Student: The target is an RNA polymerase sigma-70 region 2 domain-containing protein from Bacteroidota, possibly just one domain of it: MSYNSRYHHTAVQLQEEHLIIEAAKADPNNFAPLYDKYYKQIFGYLYQRMEDKDTAFDLTSQVFLKALTNLSKYEFKGVPFASWLYRIAHSELMQLFREQKINVVSMRILAT

The binder is a nanobody, numbered sequentially along its chain, and it starts as: EVQLVESGGGLVQAGGSLRLSCVASGITISDSLLAWYRQPPGNERDWVATILGDDIDYADSVKGRFTVSRDNAKNTLYLQMNSLEPEDTATYYCWDIDYQIWGQGTLVTVSS

Predicted complex (target, then binder):
Amino acid sequence: MSYNSRYHHTAVQLQEEHLIIEAAKADPNNFAPLYDKYYKQIFGYLYQRMEDKDTAFDLTSQVFLKALTNLSKYEFKGVPFASWLYRIAHSELMQLFREQKINVVSMRILAT
Amino acid sequence: EVQLVESGGGLVQAGGSLRLSCVASGITISDSLLAWYRQPPGNERDWVATILGDDIDYADSVKGRFTVSRDNAKNTLYLQMNSLEPEDTATYYCWDIDYQIWGQGTLVTVSS
Repeated sequence: MSYNSRYHHTAVQLQEEHLIIEAAKADPNNFAPLYDKYYKQIFGYLYQRMEDKDTAFDLTSQVFLKALTNLSKYEFKGVPFASWLYRIAHSELMQLFREQKINVVSMRILAT
Repeated sequence: EVQLVESGGGLVQAGGSLRLSCVASGITISDSLLAWYRQPPGNERDWVATILGDDIDYADSVKGRFTVSRDNAKNTLYLQMNSLEPEDTATYYCWDIDYQIWGQGTLVTVSS
């Protein structure tokens, strides 16, 4: 099995996922399949960037919380739902890095 | 069919340079969230760099030595690798995160 066959979506698979997303918009309890499908890859993505497990867990939770609370704003763009999750994750990483820079400047900590 | 094809790998002496290319077909990569990963022999895929628009992030182990660029006219992502070390030996993969598509990889071997 090629690496891509596990994660790439056919047009049919994209349509099936879109139906799941619409169901989750109507009832948040239907979000669980999306969470279960994508949690590990979002966590892995964040963890490789930070090398701190607790921070990666917290950011992963924030990504999915933002996805759920903003799900009504999701627009299907012909790509898997993961695309939106990864862009939220990227935004959370950039925000966290900006906040850490502010804290470092305030404390005048020299790192090696 | 959506495909990413890496090229430019080879055998190089420590201290040398290589430029890897990732040519996309079936999609336009100009607005995609893209990444380079590498898999050392017998190990898992490790993150190397990510690009979204003008924002480029690098793993600490390659920062200052590797440069990512994109040529939208050629629909191609590049990885310029300078000051190569034996620890950079790996199969290098490009990843279109939005489409969840990986290339098949290109082998880089750095001899001591």

Where do they meet?

Tutor: On target helices carrying Gln48, Arg49, Ser83, Tyr86, Arg87 and His90, and on loops around His8 and Val79. The nanobody uses its CDR loops and part of its framework. Every structure and outcome here is computed, with no experiment behind it. Each mutant is compared with the template, the best design so far.

Student: What does L33M do in CDR1?

Tutor: Predicted binding is stronger, and this mutant becomes the template. Leu33 rests against the target's Tyr86, while the longer, flexible Met33 also reaches Arg87 and His90, which probably fills the space better. Binder Leu52 gains contact with Arg87, though Gln100 leaves target Ala82.

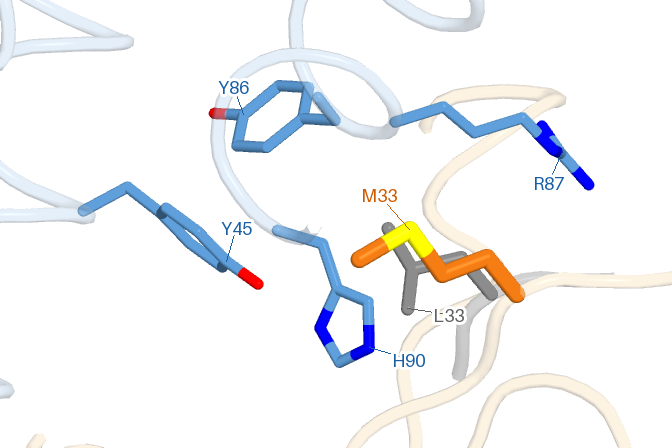
L33M beside Tyr86, Arg87 and His90, with the old side chain gray, the new one orange and target residues blue. Only one of the repeated predictions is pictured each time, with dashes for its possible hydrogen bonds; the discussion ignores those that don't recur across predictions.

Student: And T50F+D55I in CDR2?

Tutor: It ranks far worse, with no reliable binding pose. In the template, Thr50 hydrogen-bonds to the target's Arg49, and Asp55 to its His90. Neither hydrophobic replacement can make such a bond, but their effects cannot be separated.

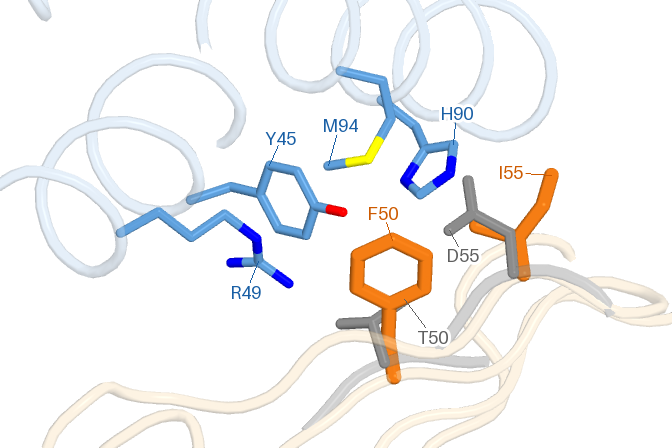
T50F+D55I laid onto the template's pose, with target Tyr45, Arg49 and His90.

Student: What about D98K in CDR3?

Tutor: It is expected to reduce affinity sharply, and the nanobody's position becomes uncertain. Asp98 sits against the target's Ser83, hydrogen-bonds to it and forms a salt bridge with Arg87. Lysine presumably turns that attraction into repulsion.

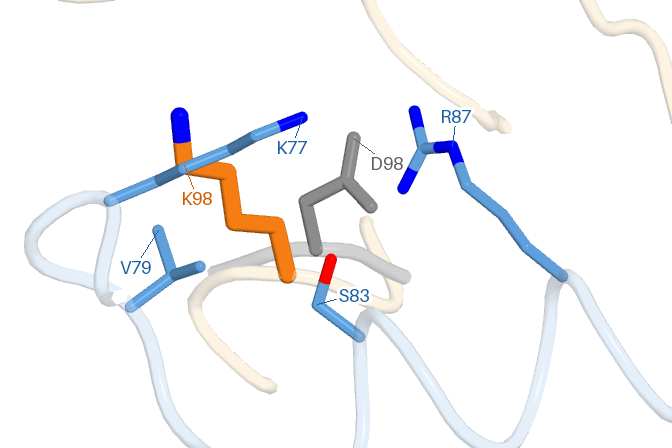
D98K laid onto the template's pose, near target Ser83 and Arg87.

Student: How does L52M fare in CDR2?

Tutor: It is predicted to bind more weakly. Met52 touches the target's Arg87 and His90 just as Leu52 does, but framework Trp47 loses its backbone hydrogen bond to target Gln48. Branched leucine may hold the nanobody in a better position.

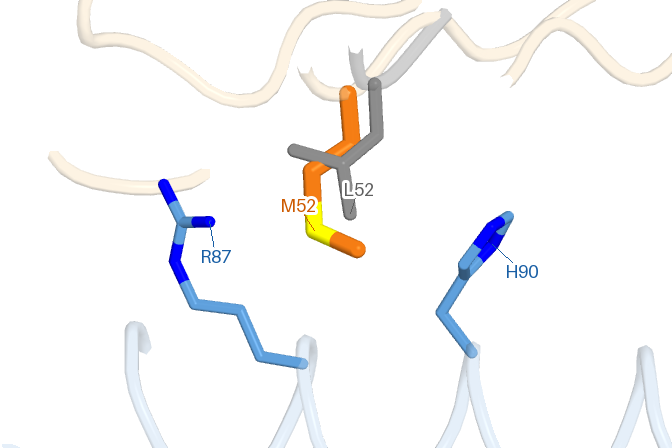
L52M with target Arg87 and His90.

Student: What happens with Y99I+I101S in CDR3?

Tutor: Predicted binding is much weaker, and no dependable pose emerges. Tyr99 lies against the target's Val79, and Ile101 against Asn4 and His8. Both substitutions shrink side chains that cover target loops, so either could contribute.

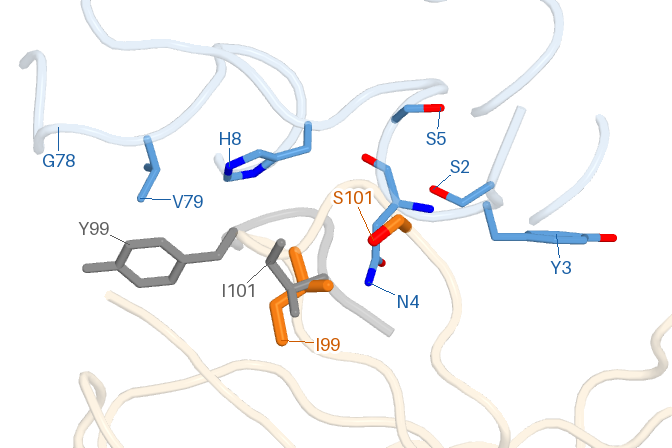
Y99I+I101S laid onto the template's pose, with target Asn4, His8 and Val79.

Student: And W95V, at the base of CDR3?

Tutor: It is predicted to impair binding severely, leaving the arrangement in doubt. Trp95 presses its broad ring system against the target's Tyr86. Valine is also hydrophobic, but probably too small to replace that surface.

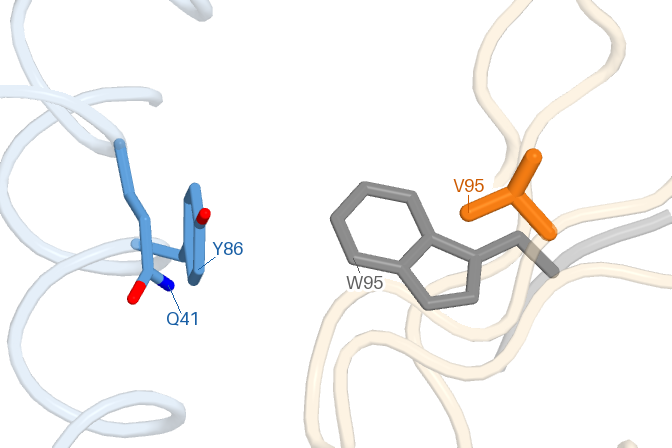
W95V with target Gln41 and Tyr86.

Student: What does D57E do in CDR2?

Tutor: It ranks about the same, so the template keeps Asp57. Aspartate contacts the target's Met94, while the longer glutamate keeps the charge and only grazes Met94 and Phe97. Binder Gln100 regains Ala82 as Leu52 loses Arg87, perhaps an even trade.

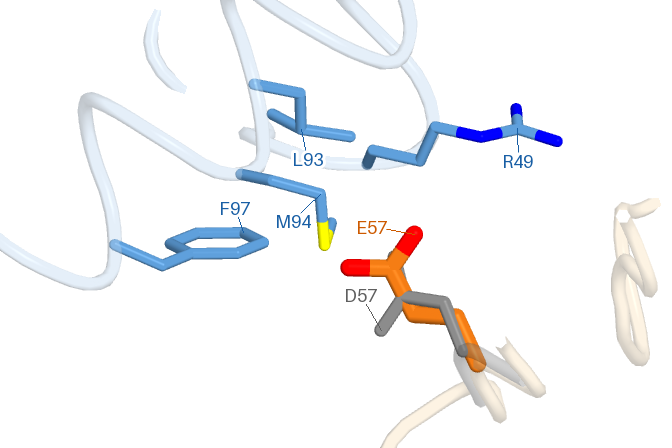
D57E near target Arg49, Met94 and Phe97.

Student: How about T50W+D98Y?

Tutor: The pair is expected to reduce affinity greatly, and the complex cannot be modelled with confidence. Large aromatics replace Thr50, which bonds to target Arg49, and Asp98, which engages Ser83 and Arg87. Crowding and the lost charge are both plausible causes.

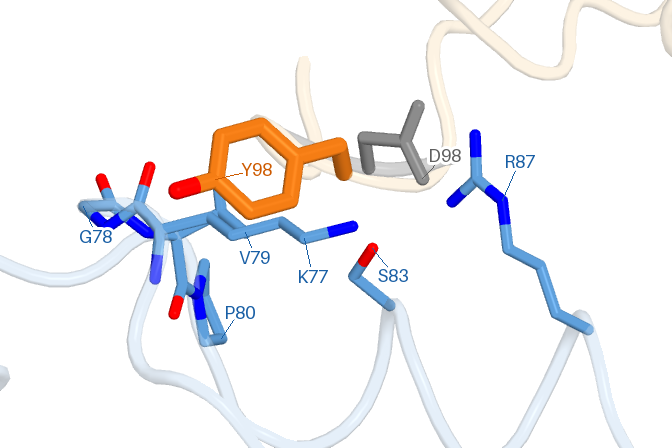
D98Y from this mutant, laid onto the template's pose near target Ser83 and Arg87.

Student: And I101S by itself?

Tutor: It ranks far worse, without a trustworthy pose. Small, polar serine probably cannot cover the target's Asn4 and His8 as isoleucine does. This substitution is enough to account for the Y99I+I101S result, so Y99I remains an open question.

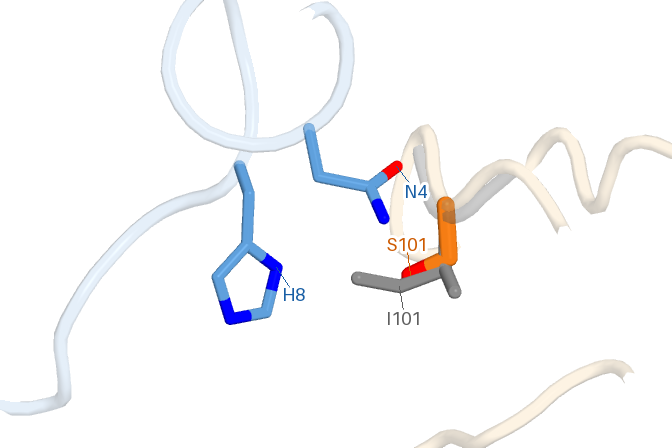
I101S laid onto the template's pose, with target Asn4 and His8.

Student: What does M33Y do?

Tutor: Predicted binding is far weaker, and the placement is unreliable. Met33 nestles among the target's Tyr86, Arg87 and His90. Tyrosine's rigid ring tipped with a hydroxyl may be too long or too polar for that space.

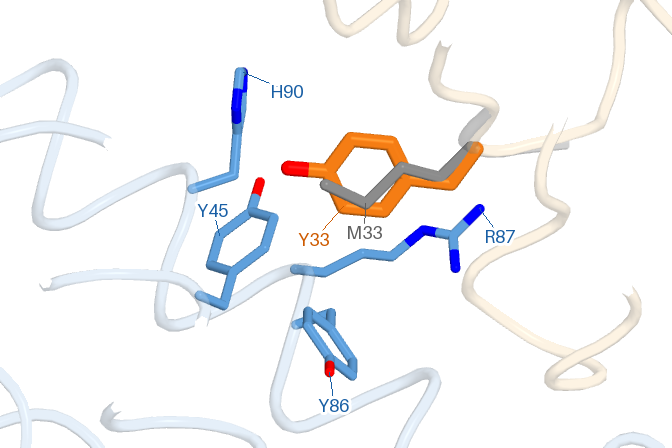
M33Y laid onto the template's pose, among target Tyr86, Arg87 and His90.

Student: What about D98F+Q100I in CDR3?

Tutor: It is predicted to bind much more weakly, with no clear pose. Phenylalanine cannot reproduce Asp98's bonds to the target's Ser83 and Arg87, and isoleucine replaces a polar Gln100 that leans on Tyr7. Losing the aspartate is a likely cause, though not an isolated one.

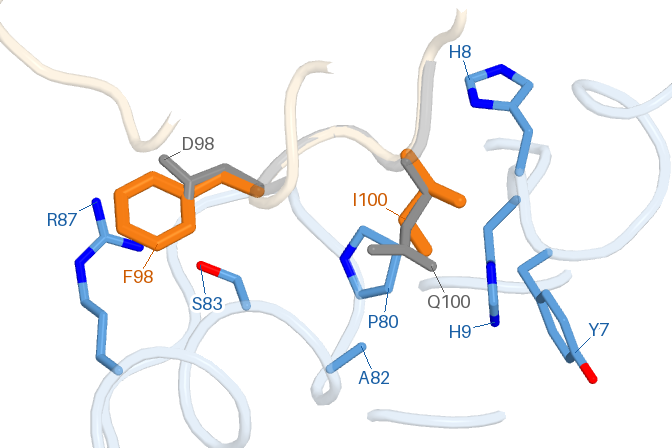
D98F+Q100I laid onto the template's pose, with target Tyr7, Ser83 and Arg87.

Student: And L52F+Q100N?

Tutor: This mutant ranks far worse, and how it would sit is unresolved. Phenylalanine adds bulk where Leu52 meets the target's Arg87 and His90, while asparagine shortens the side chain that reaches Tyr7. Either might spoil the fit.

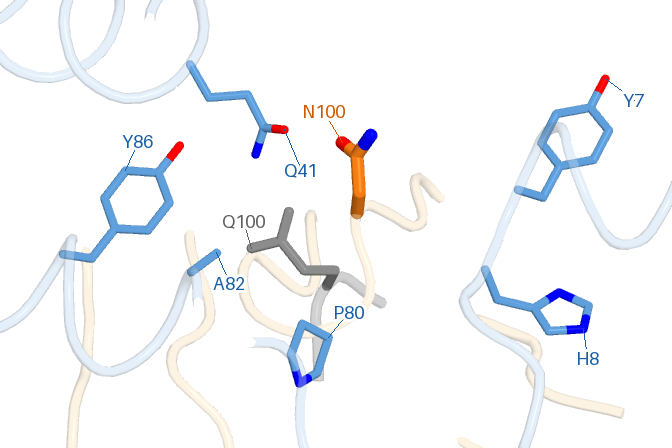
Q100N from this mutant, near target Tyr7, Pro80 and Ala82.

Student: How does S32D fare in CDR1?

Tutor: It is expected to enhance affinity, and it joins Met33 in the template. Serine and aspartate both just brush the target's Arg87, so direct contacts don't explain the gain, though a negative charge near arginine may help. Elsewhere, binder Gln100 moves from Tyr7 to Pro80 and Ala82, and Trp102 loses its backbone hydrogen bond to Asn4.

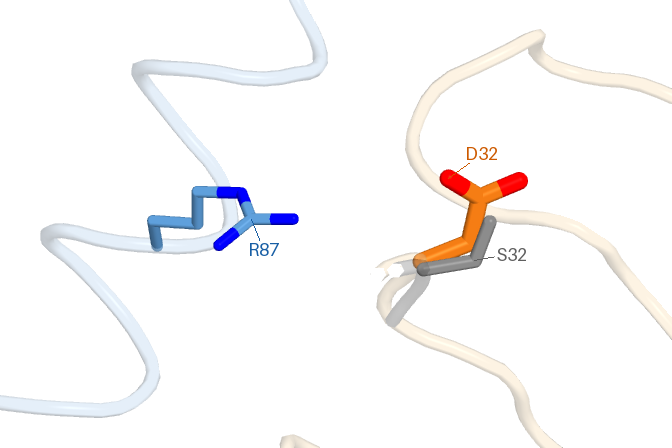
S32D beside target Arg87.

Student: What happens with M33F+D57E?

Tutor: The pair is predicted to improve binding, and both substitutions are carried forward. Phe33 meets the same target residues as methionine, Tyr86, Arg87 and His90, and its flat, nonpolar ring may fit them more snugly. Glu57 keeps Met94 but gives up the salt bridge that Asp57 makes with Arg49 in this template. D57E alone is about neutral on the earlier template, which points to Phe33 without proving it.

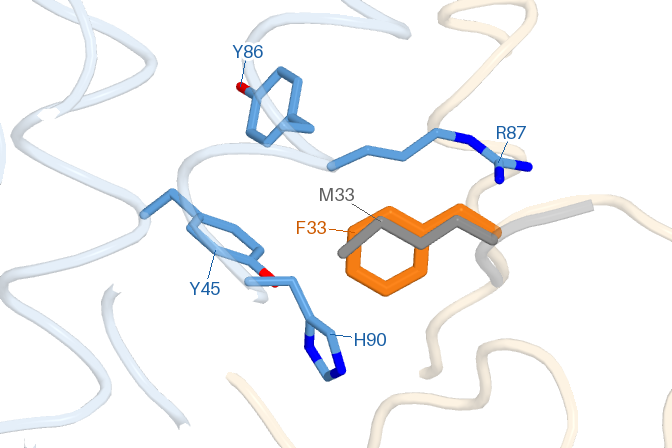
M33F from this mutant, among target Tyr86, Arg87 and His90.

Student: And T50R?

Tutor: Predicted binding is much weaker. By this stage Thr50 only skims the target's Tyr45 and Arg49. Arg50 hydrogen-bonds to Tyr45 and His90 and lies against His90, but brings a positive charge close to Arg49. Repulsion and bulk probably outweigh the new bonds.

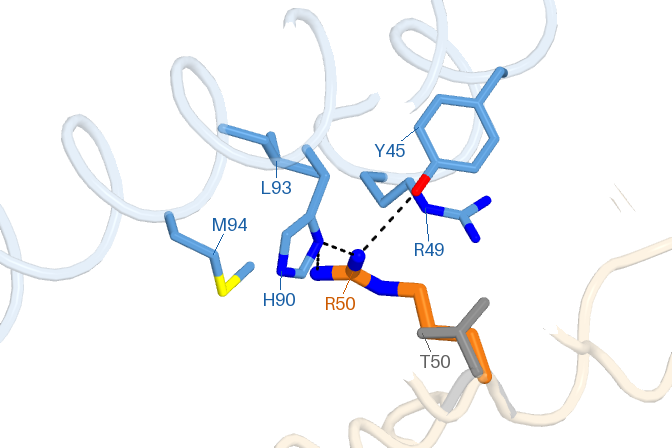
T50R with target Tyr45, Arg49 and His90.

Student: What does F33W do?

Tutor: It ranks far worse. Trp33 keeps the target's Tyr86, Arg87 and His90 and adds Tyr45, while binder Gln100 gains a hydrogen bond to Gln41. However, Asp31 loses its backbone hydrogen bond to Arg87, and Leu52 comes away from Arg87 and His90. The larger ring seems to push its neighbors off the target.

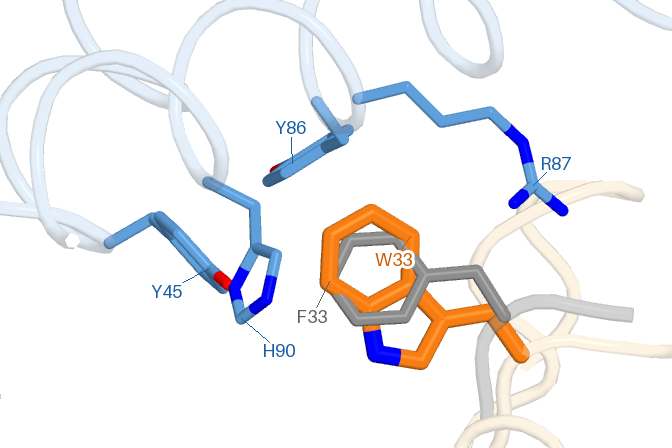
F33W with target Tyr45, Tyr86, Arg87 and His90.

Student: How about I97M+D98V in CDR3?

Tutor: It is predicted to impair binding badly, and no credible pose is found. Methionine alters Ile97's fit against the target's Tyr86, and valine cannot bond to Ser83 or Arg87 as Asp98 does. Every mutant lacking that aspartate ranks far worse, so I97M cannot be judged separately.

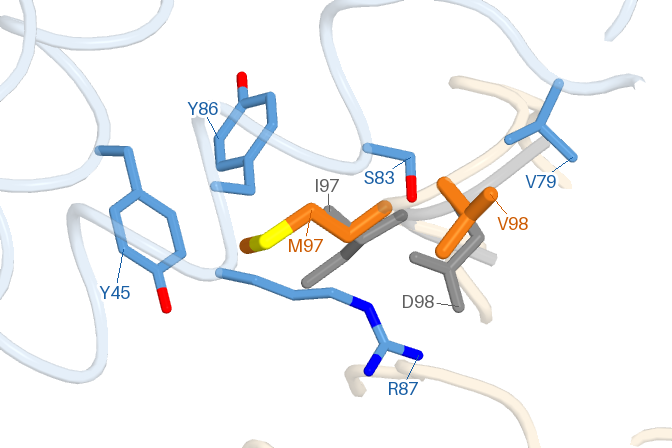
I97M+D98V laid onto the template's pose, with target Ser83, Tyr86 and Arg87.

Student: And T50I?

Tutor: It is predicted to bind far more weakly. Ile50 makes fuller contact with the target's Tyr45 than threonine does, and binder Gln100 gains a hydrogen bond to Gln41. Yet Trp47 loses its backbone bond to Gln48, and Leu52 leaves Arg87. As with the other replacements here, extra bulk may unsettle the surrounding interface.

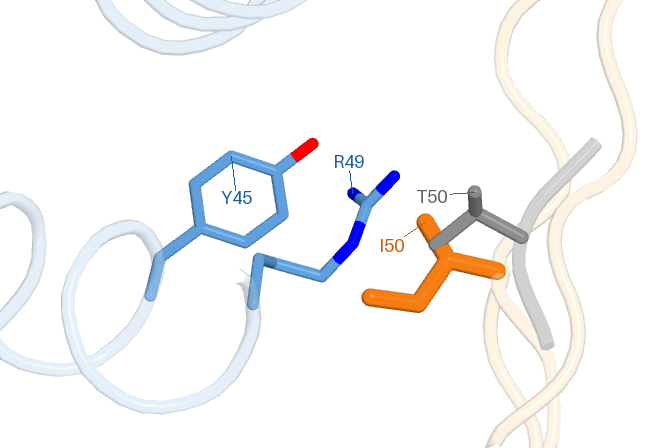
T50I beside target Tyr45 and Arg49.

Student: Which design comes out on top?

Tutor: The one carrying S32D+L33F+D57E, which ranks far better than the start and has a confidently predicted interface: EVQLVESGGGLVQAGGSLRLSCVASGITISDDFLAWYRQPPGNERDWVATILGDDIEYADSVKGRFTVSRDNAKNTLYLQMNSLEPEDTATYYCWDIDYQIWGQGTLVTVSS

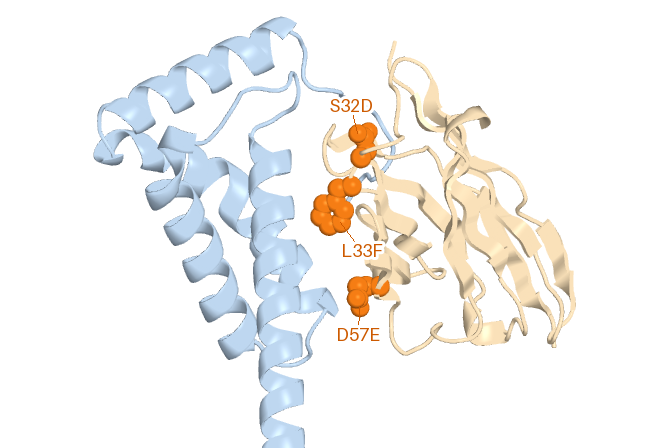
The final complex, with the target pale blue, the binder pale orange and side chains that differ from the start as orange spheres.

Student: So what does this target want from a binder?

Tutor: The predictions favor a close hydrophobic fit around the target's Tyr86, Arg87 and His90. Phenylalanine at binder position 33 features in the best design, with Leu52 alongside and the large Trp95 against Tyr86. They also favor negative charge near Arg87, through Asp98's salt bridge and, less directly, Asp32. Ile101 supplies hydrophobic cover for target His8, and position 50 does best as small, polar threonine, while 57 accepts either acid.

Binder Tyr37 bonding to Arg49, Asp55 bonding to His90, and Ile97, Tyr99 and Gln100 also contribute contacts, though none is varied alone. Backbone hydrogen bonds from Asp31, Arg45, Trp47 and Trp102 help seat the nanobody.

The predictions argue against positive charge near the target's Arg49 or Arg87, replacing Asp98, shrinking Trp95 or Ile101, enlarging Thr50, and putting methionine at 52 or tyrosine or tryptophan at 33. An added contact appears to help only when its neighbors keep their fit.